Interviewer: One residue stands out in this site, a charged glutamate on a helix otherwise rich in leucine and isoleucine. What protein is it in?

Designer: A DUF5615 domain-containing protein from a Candidatus Bathyarchaeota archaeon. Every structure and binding effect we discuss is a model prediction, not an experimental finding.

Interviewer: The target sequence is: MAEYPPRGMKNRELASLTIRKRYVLLTRDRDFANTIMYPPKQFHGIIVLNIHPPKAEKLIRGIESLLAKVKDYEGKLIIVKDGSFEIIEDKS

The starting binder, a nanobody, is: QVQLVESGGGSVQPGGSLRLSCVVSGYTSSISSVGWFRQVPGKGLEWVSGIRRNNDYTYYADSVKGRFTISQDNAKNTVYLQMNSLKPEDTAMYYCAAYELLFGLQLLRIYWGKGTQVTVSS

Backbone model:
């Protein structure tokens, strides 16, 4: 699949795409932090960006900081905040 | 498919210089930034430097500021890391990474190169 997903793609379609393509999901949508609806074990990493204001520069800097500290994302849910991050479901 | 290929690694004496290249191929219009990371065996991944593709804004880790320079030639889809005044502690595998921003910043993809080895020894 070479085309970009359409604007407003439903969360279930995005989840299915990321699982099939084996992507790490990086999103600002906090719905993906719901571990009942989106069990981290089914994913190759879920990173939820809780950075305000959500400027591209701040988002990229937050991801760069995370990448320097975390090597393995498989099955994890990670919440990224300004200057910090929290790993959820590390033992699930 | 976006692919990244690093080159320019090698062995040098302390105080020497190397220039790393990262060629980004595939669909590049959505790539917003390119960065360099390094990894010393037995240690975690360390961020080194980054550059934004649209305005050439550059930024550096404190450990390399003043010695390393990141730059780009967007006509060649290439990002460079000029490494001067190299020290033994700069010895590492160096990786480039490209950041793709999608859907108005709702989604981000990261692409990695295979790495190129830099060894600084007396």

Where do they meet?

Designer: Numbering sequentially along each chain rather than by an antibody scheme, that glutamate is the target's Glu64. The binder's framework, CDR2 and CDR3 gather around its helix, and CDR3 also runs along the target strand containing Leu26.

Interviewer: Would Y59R/F103Y/L105W be a step backward for this binder?

Designer: No, a predicted step forward, and it becomes the running best. In CDR2, Arg59 turns tyrosine's hydrogen bond with the target's Glu64 into a salt bridge. In CDR3, Tyr103 extends its packing from the target's Pro5 to Tyr4 and Leu17, while Trp105 adds Ile60 to its contacts with Ala56 and Leu59. The pose shifts and several backbone hydrogen bonds go. Charge pairing and broader packing may compensate, but no mutation earns the credit alone.

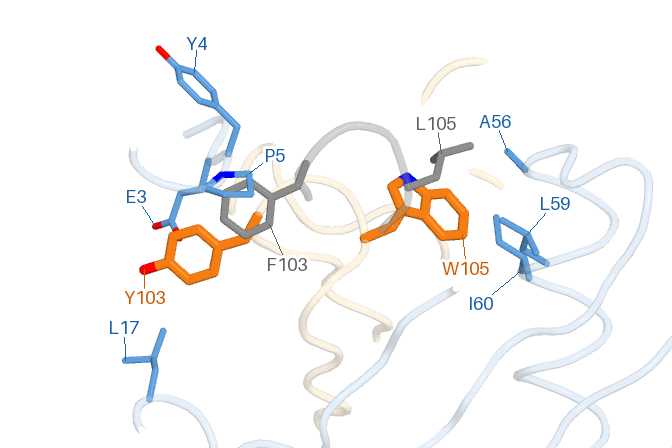
L105W and F103Y near the target's Pro5, Leu17 and Ile60, with old side chains gray, new ones orange and target residues blue. Dashes in these pictures mark polar contacts in a single prediction; the text goes by what most predictions agree on, which may be fewer bonds.

Interviewer: Is binding lost with Y103K/L108I?

Designer: Yes, predicted binding declines sharply, with no reliable pose. Tyr103's ring lies on the target's Tyr4, Pro5 and Leu17, probably a poor place for lysine's charge. Leu108, also in CDR3, packs against the target's Leu26 and shares a backbone hydrogen bond with Val24. Isoleucine branches nearer the backbone and might fit differently.

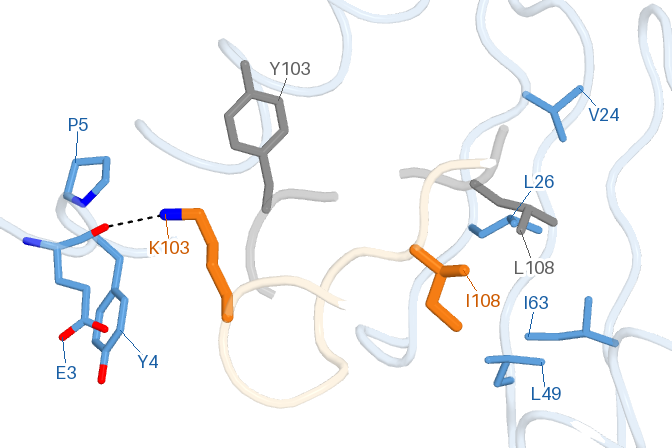
L108I and Y103K with the target's Tyr4, Pro5, Val24 and Leu26.

Interviewer: Does S32G/L108Y strengthen or weaken the complex?

Designer: It weakens it greatly in the prediction, and the binder finds no dependable position. Ser32 in CDR1 has no steady target contact, though glycine could loosen that loop. Tyrosine may be too bulky where the binder's Leu108 meets the target's Leu26.

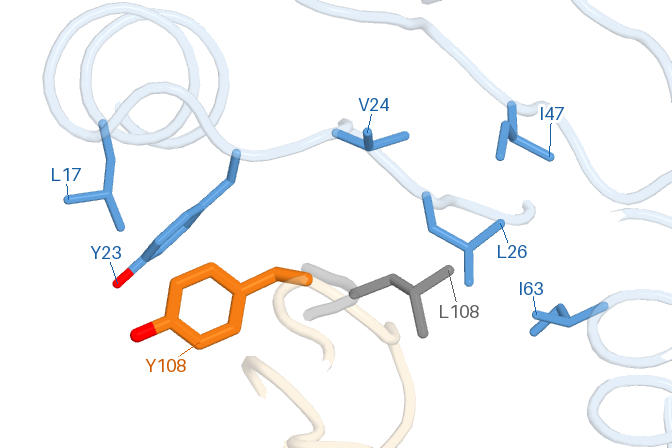
L108Y among the target's Val24, Leu26, Ile47 and Ile63.

Interviewer: Would G50D/R52S/Y103L set the binder back?

Designer: Yes, modelled binding worsens badly, again without a trustworthy pose. In CDR2, Gly50 just brushes the target's Glu64, so aspartate could bring like charges together. Serine cannot keep Arg52's salt bridge to the target's Glu57, and leucine removes the aromatic ring at binder position 103. Any of these could contribute.

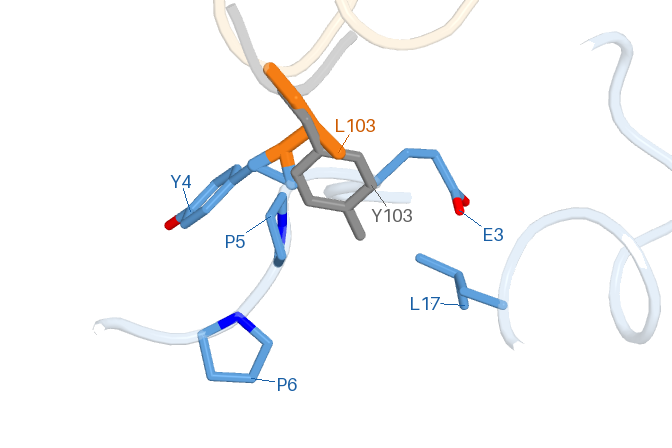
Y103L beside the target's Tyr4, Pro5 and Leu17.

Interviewer: Is binding lost with L101I/Y103V/W105V?

Designer: Yes, it is predicted to decline. Position 101 in CDR3 only grazes the target with either side chain. But Val103 makes no steady contact, and Val105 gives up the target's Ala56, Leu59 and Ile60 for a faint touch on Leu14. Valine seems too short to replace these rings.

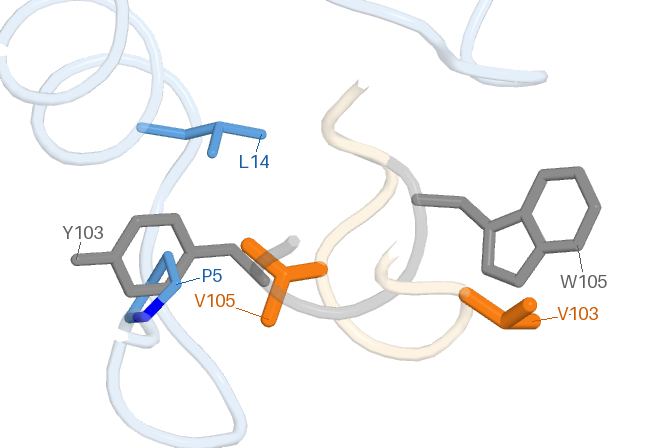
W105V and Y103V with the target's Pro5 and Leu14, the old binder laid onto the new pose.

Interviewer: Does L102G/I110V strengthen or weaken the complex?

Designer: It strengthens it greatly in the model, making this the running best. The mutated CDR3 sites explain little: position 102 loses a marginal touch on the target's Glu3, and Val110 packs on Leu67 as isoleucine does. Elsewhere, the binder's Leu45 meets the target's Ala68, Trp47 hydrogen-bonds to Glu64, and Arg109 to the Lys21 backbone. Smaller side chains may let the binder settle differently.

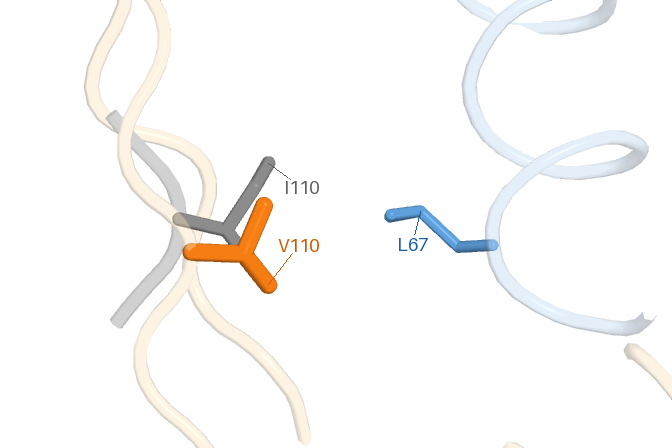
I110V next to the target's Leu67.

Interviewer: Would R59Y/Y99L/Q106P be a step backward?

Designer: Yes, a large one by prediction, leaving no credible pose. Arg59 and CDR3's Tyr99 both engage the target's Glu64; the mutations remove the charge of one and the hydroxyl of the other. The binder's Gln106 pairs backbones with the target's Leu26, and proline, lacking an amide hydrogen, could disrupt that.

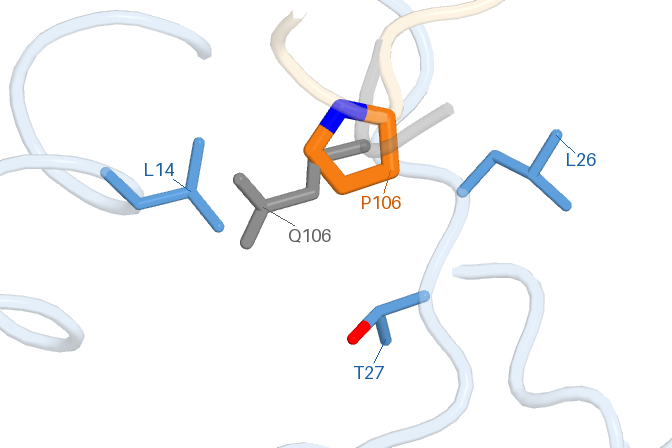
Q106P near the target's Leu14, Leu26 and Thr27.

Interviewer: Is binding lost with L108D/R109N?

Designer: Yes, computed binding falls steeply and the placement becomes uncertain. The binder's Leu108 sits against the target's Val24, Leu26 and Ile63, where burying aspartate would probably be costly. Its neighbour Arg109 lies on the target's Tyr23 and hydrogen-bonds to the backbone of Lys21 and Arg22, likely beyond asparagine's reach.

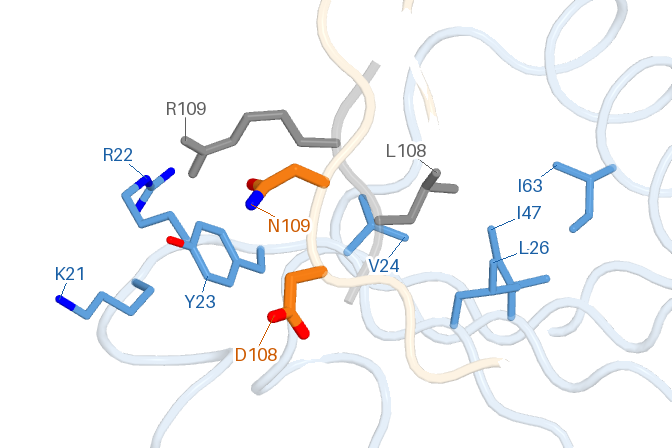
L108D and R109N with the target's Lys21, Arg22, Tyr23, Val24, Leu26 and Ile63.

Interviewer: Does R52E/Y57W strengthen or weaken the complex?

Designer: Neither, as predicted, so the running best stands. Glu52 loses arginine's salt bridge with the target's Glu57. Nearby in CDR2, Trp57 keeps tyrosine's packing on that glutamate and adds the target's Ile60. Either the effects offset each other or the bridge matters little.

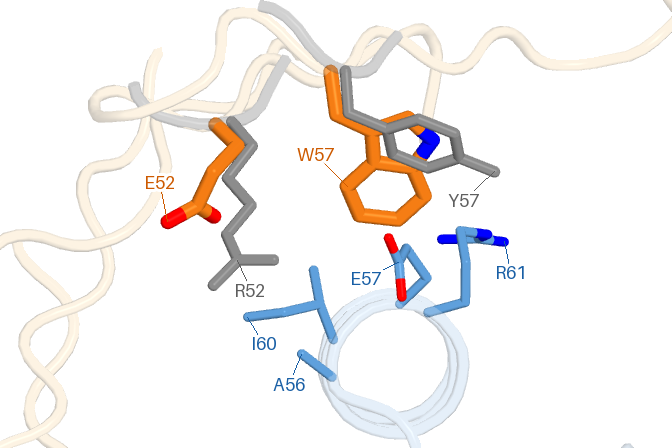
Y57W and R52E near the target's Glu57 and Ile60.

Interviewer: Would R59Y/W105I move the binder backward?

Designer: Yes, predicted binding worsens. Tyr59 offers the target's Glu64 a hydrogen bond in place of a salt bridge. Ile105 still meets the target's Ala56 and Ile60 but misses Leu59. Both changes undo something introduced earlier, though their costs cannot be separated.

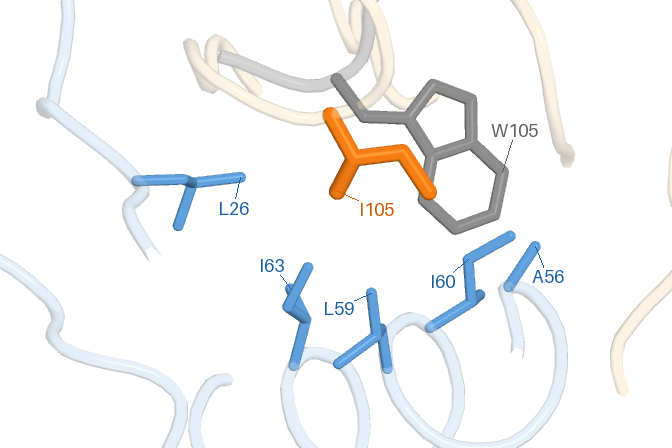
W105I with the target's Ala56, Leu59 and Ile60.

Interviewer: Is binding lost with E100M/L107H/R109Y?

Designer: Yes, it drops heavily in the model. All these CDR3 positions meet the target's Tyr23. Met100 loses glutamate's hydrogen bond to it. His107 stays on it but leaves the target's Leu17 and Thr18, while Tyr109 stays on it without arginine's bonds to the target backbone. The missing polar links may be part of the cost.

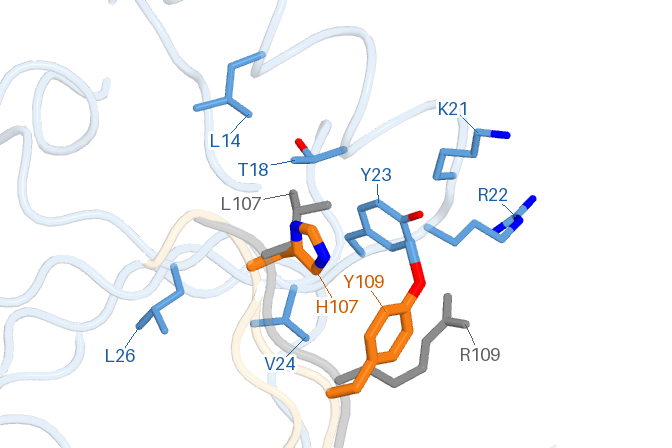
L107H and R109Y around the target's Thr18, Lys21, Arg22 and Tyr23.

Interviewer: Does R59Y/W105G strengthen or weaken the complex?

Designer: It weakens it greatly, the model says. Tyr59 now rests on the target's Ile60 and Arg61 without engaging Glu64, and Gly105 merely skims Leu26. This differs from R59Y/W105I only at binder position 105 and fares worse, suggesting that a hydrophobic side chain there helps hold the helix.

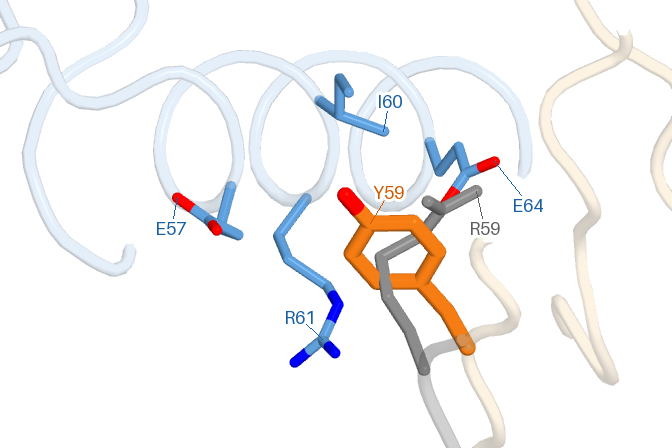
R59Y beside the target's Ile60, Arg61 and Glu64.

Interviewer: Would G35D/E100Q/L107F be a step backward?

Designer: Yes, binding is expected to worsen. Asp35 in CDR1 puts a negative charge against the target's Glu64, which also loses its hydrogen bond from the binder's Trp47. Gln100 drops the bond to the target's Tyr23, and Phe107 keeps only Tyr23 from leucine's contacts. Repulsion is a plausible contributor.

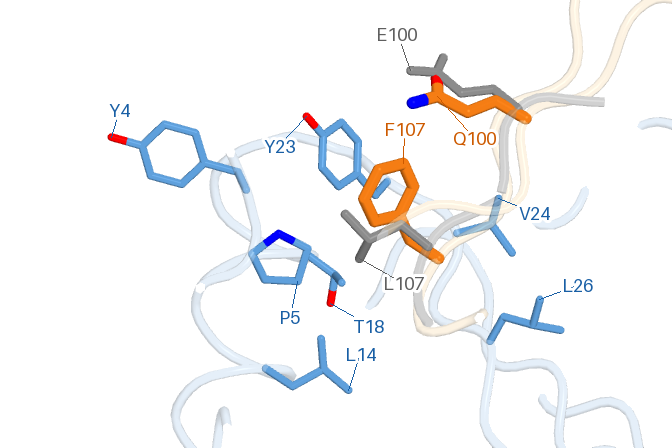
L107F and E100Q near the target's Thr18 and Tyr23.

Interviewer: Is binding lost with R59Y/W105L/Q106M?

Designer: Yes, the predicted decline is severe, with no convincing pose. Binder positions 59 and 105 return to their starting residues, giving up arginine's charge and tryptophan's breadth. Methionine replaces the polar Gln106, which packs on the target's Leu14. It could in principle keep the backbone pairing, so its role is unclear.

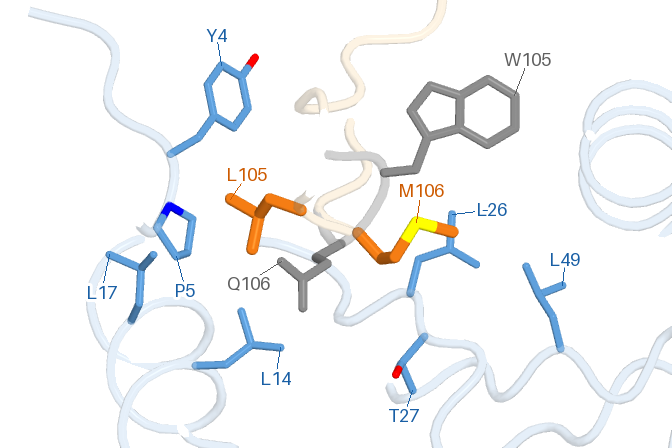
Q106M and W105L with the target's Leu14, Leu17 and Leu26.

Interviewer: Does Y99W/Q106G strengthen or weaken the complex?

Designer: It weakens it markedly in the prediction. Trp99 spreads onto the target's Ile60 and Ile63, but Glu64 loses its hydrogen bonds from this position and from the binder's Trp47. Gly106 keeps the backbone pairing with the target's Leu26 but loses Leu14. The extra packing apparently cannot make up for the losses.

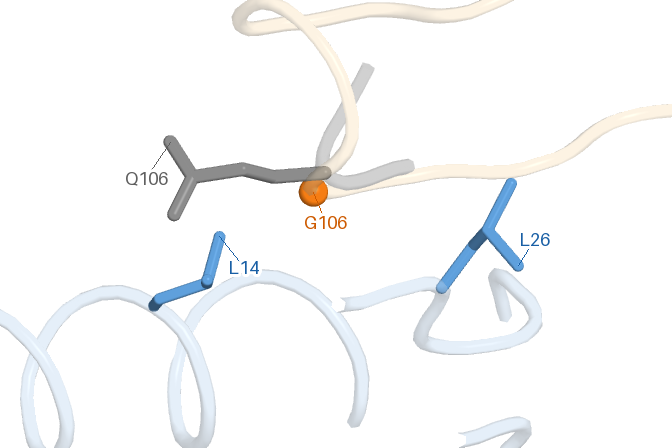
Q106G beside the target's Leu14 and Leu26.

Interviewer: Would Y99H/L107G set the binder back?

Designer: Yes, computed binding worsens. His99 makes only faint contacts with the target helix and no hydrogen bond to Glu64, and the binder's Trp47 again loses its bond too. Gly107 has no side chain to pack on the target's Tyr23. Tyrosine's length and hydroxyl may be what suits position 99.

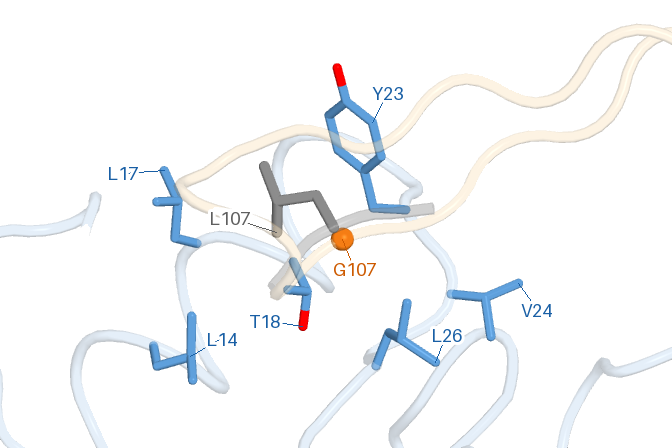
L107G near the target's Leu17, Thr18 and Tyr23.

Interviewer: Is binding lost with G102L/L107V?

Designer: No, it is gained in the prediction, and this becomes the running best. The restored Leu102 has no steady contact. Val107 keeps only the target's Tyr23, just as histidine and phenylalanine do, so leaving Leu17 and Thr18 need not be harmful. Elsewhere, the binder's Tyr103 gains the target's Tyr23, Gln106 gains Met9, and Arg52 gains Ile60. Valine's compact, strand-favoring shape may help the loop settle, but its effect is not isolated.

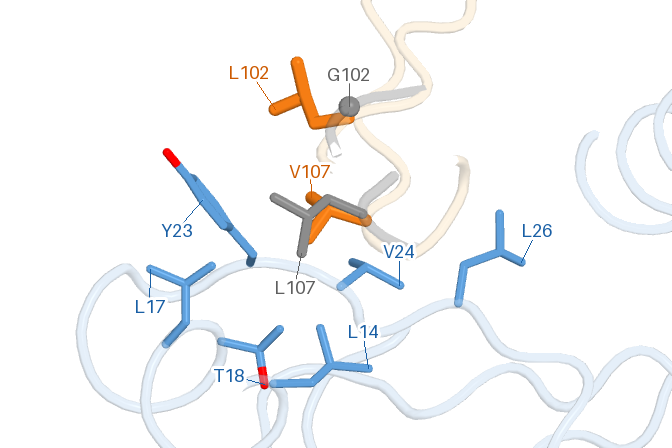
L107V and G102L with the target's Leu17, Thr18 and Tyr23.

Interviewer: Which design is best overall?

Designer: That one, carrying Y59R/F103Y/L105W/L107V/I110V relative to the start. It is predicted to bind far better, with a confidently modelled interface.

Its sequence is: QVQLVESGGGSVQPGGSLRLSCVVSGYTSSISSVGWFRQVPGKGLEWVSGIRRNNDYTRYADSVKGRFTISQDNAKNTVYLQMNSLKPEDTAMYYCAAYELLYGWQVLRVYWGKGTQVTVSS

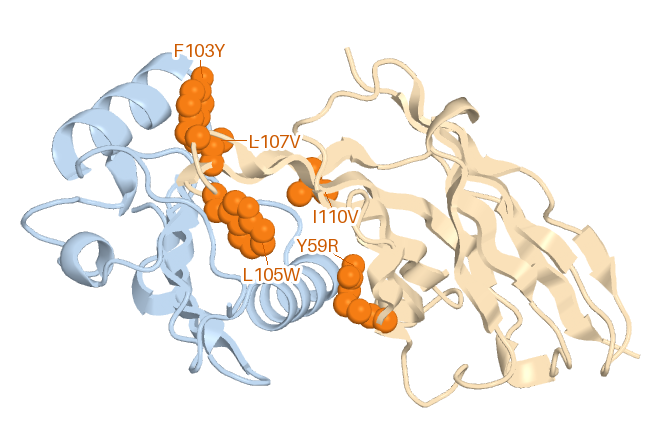
The final complex, with the target pale blue, the binder pale orange and side chains that differ from the start as orange spheres.

Interviewer: What does this target want from a binder?

Designer: The predictions favor surrounding the target's Glu64 with a positive charge and hydrogen-bond donors, here the binder's Arg59, Trp47 and Tyr99. They favor aromatic rings in CDR3: Tyr103 against the target's Met9, Leu17 and Tyr23, and Trp105 against Ala56, Leu59 and Ile60. The binder's Gln106 and Leu108 pair backbones with the target's Leu26 and Val24, with leucine's side chain filling the hydrophobic patch at Leu26 and Ile63. Compact Val107 and long Arg109 cover the target's Tyr23, and Val110 covers Leu67.

They disfavor designs that place acids near the target's Glu64, shrink the rings at binder positions 103 and 105, or replace Tyr99, Gln106 or Leu108. Since the mutations come in groups, each of these preferences remains an inference.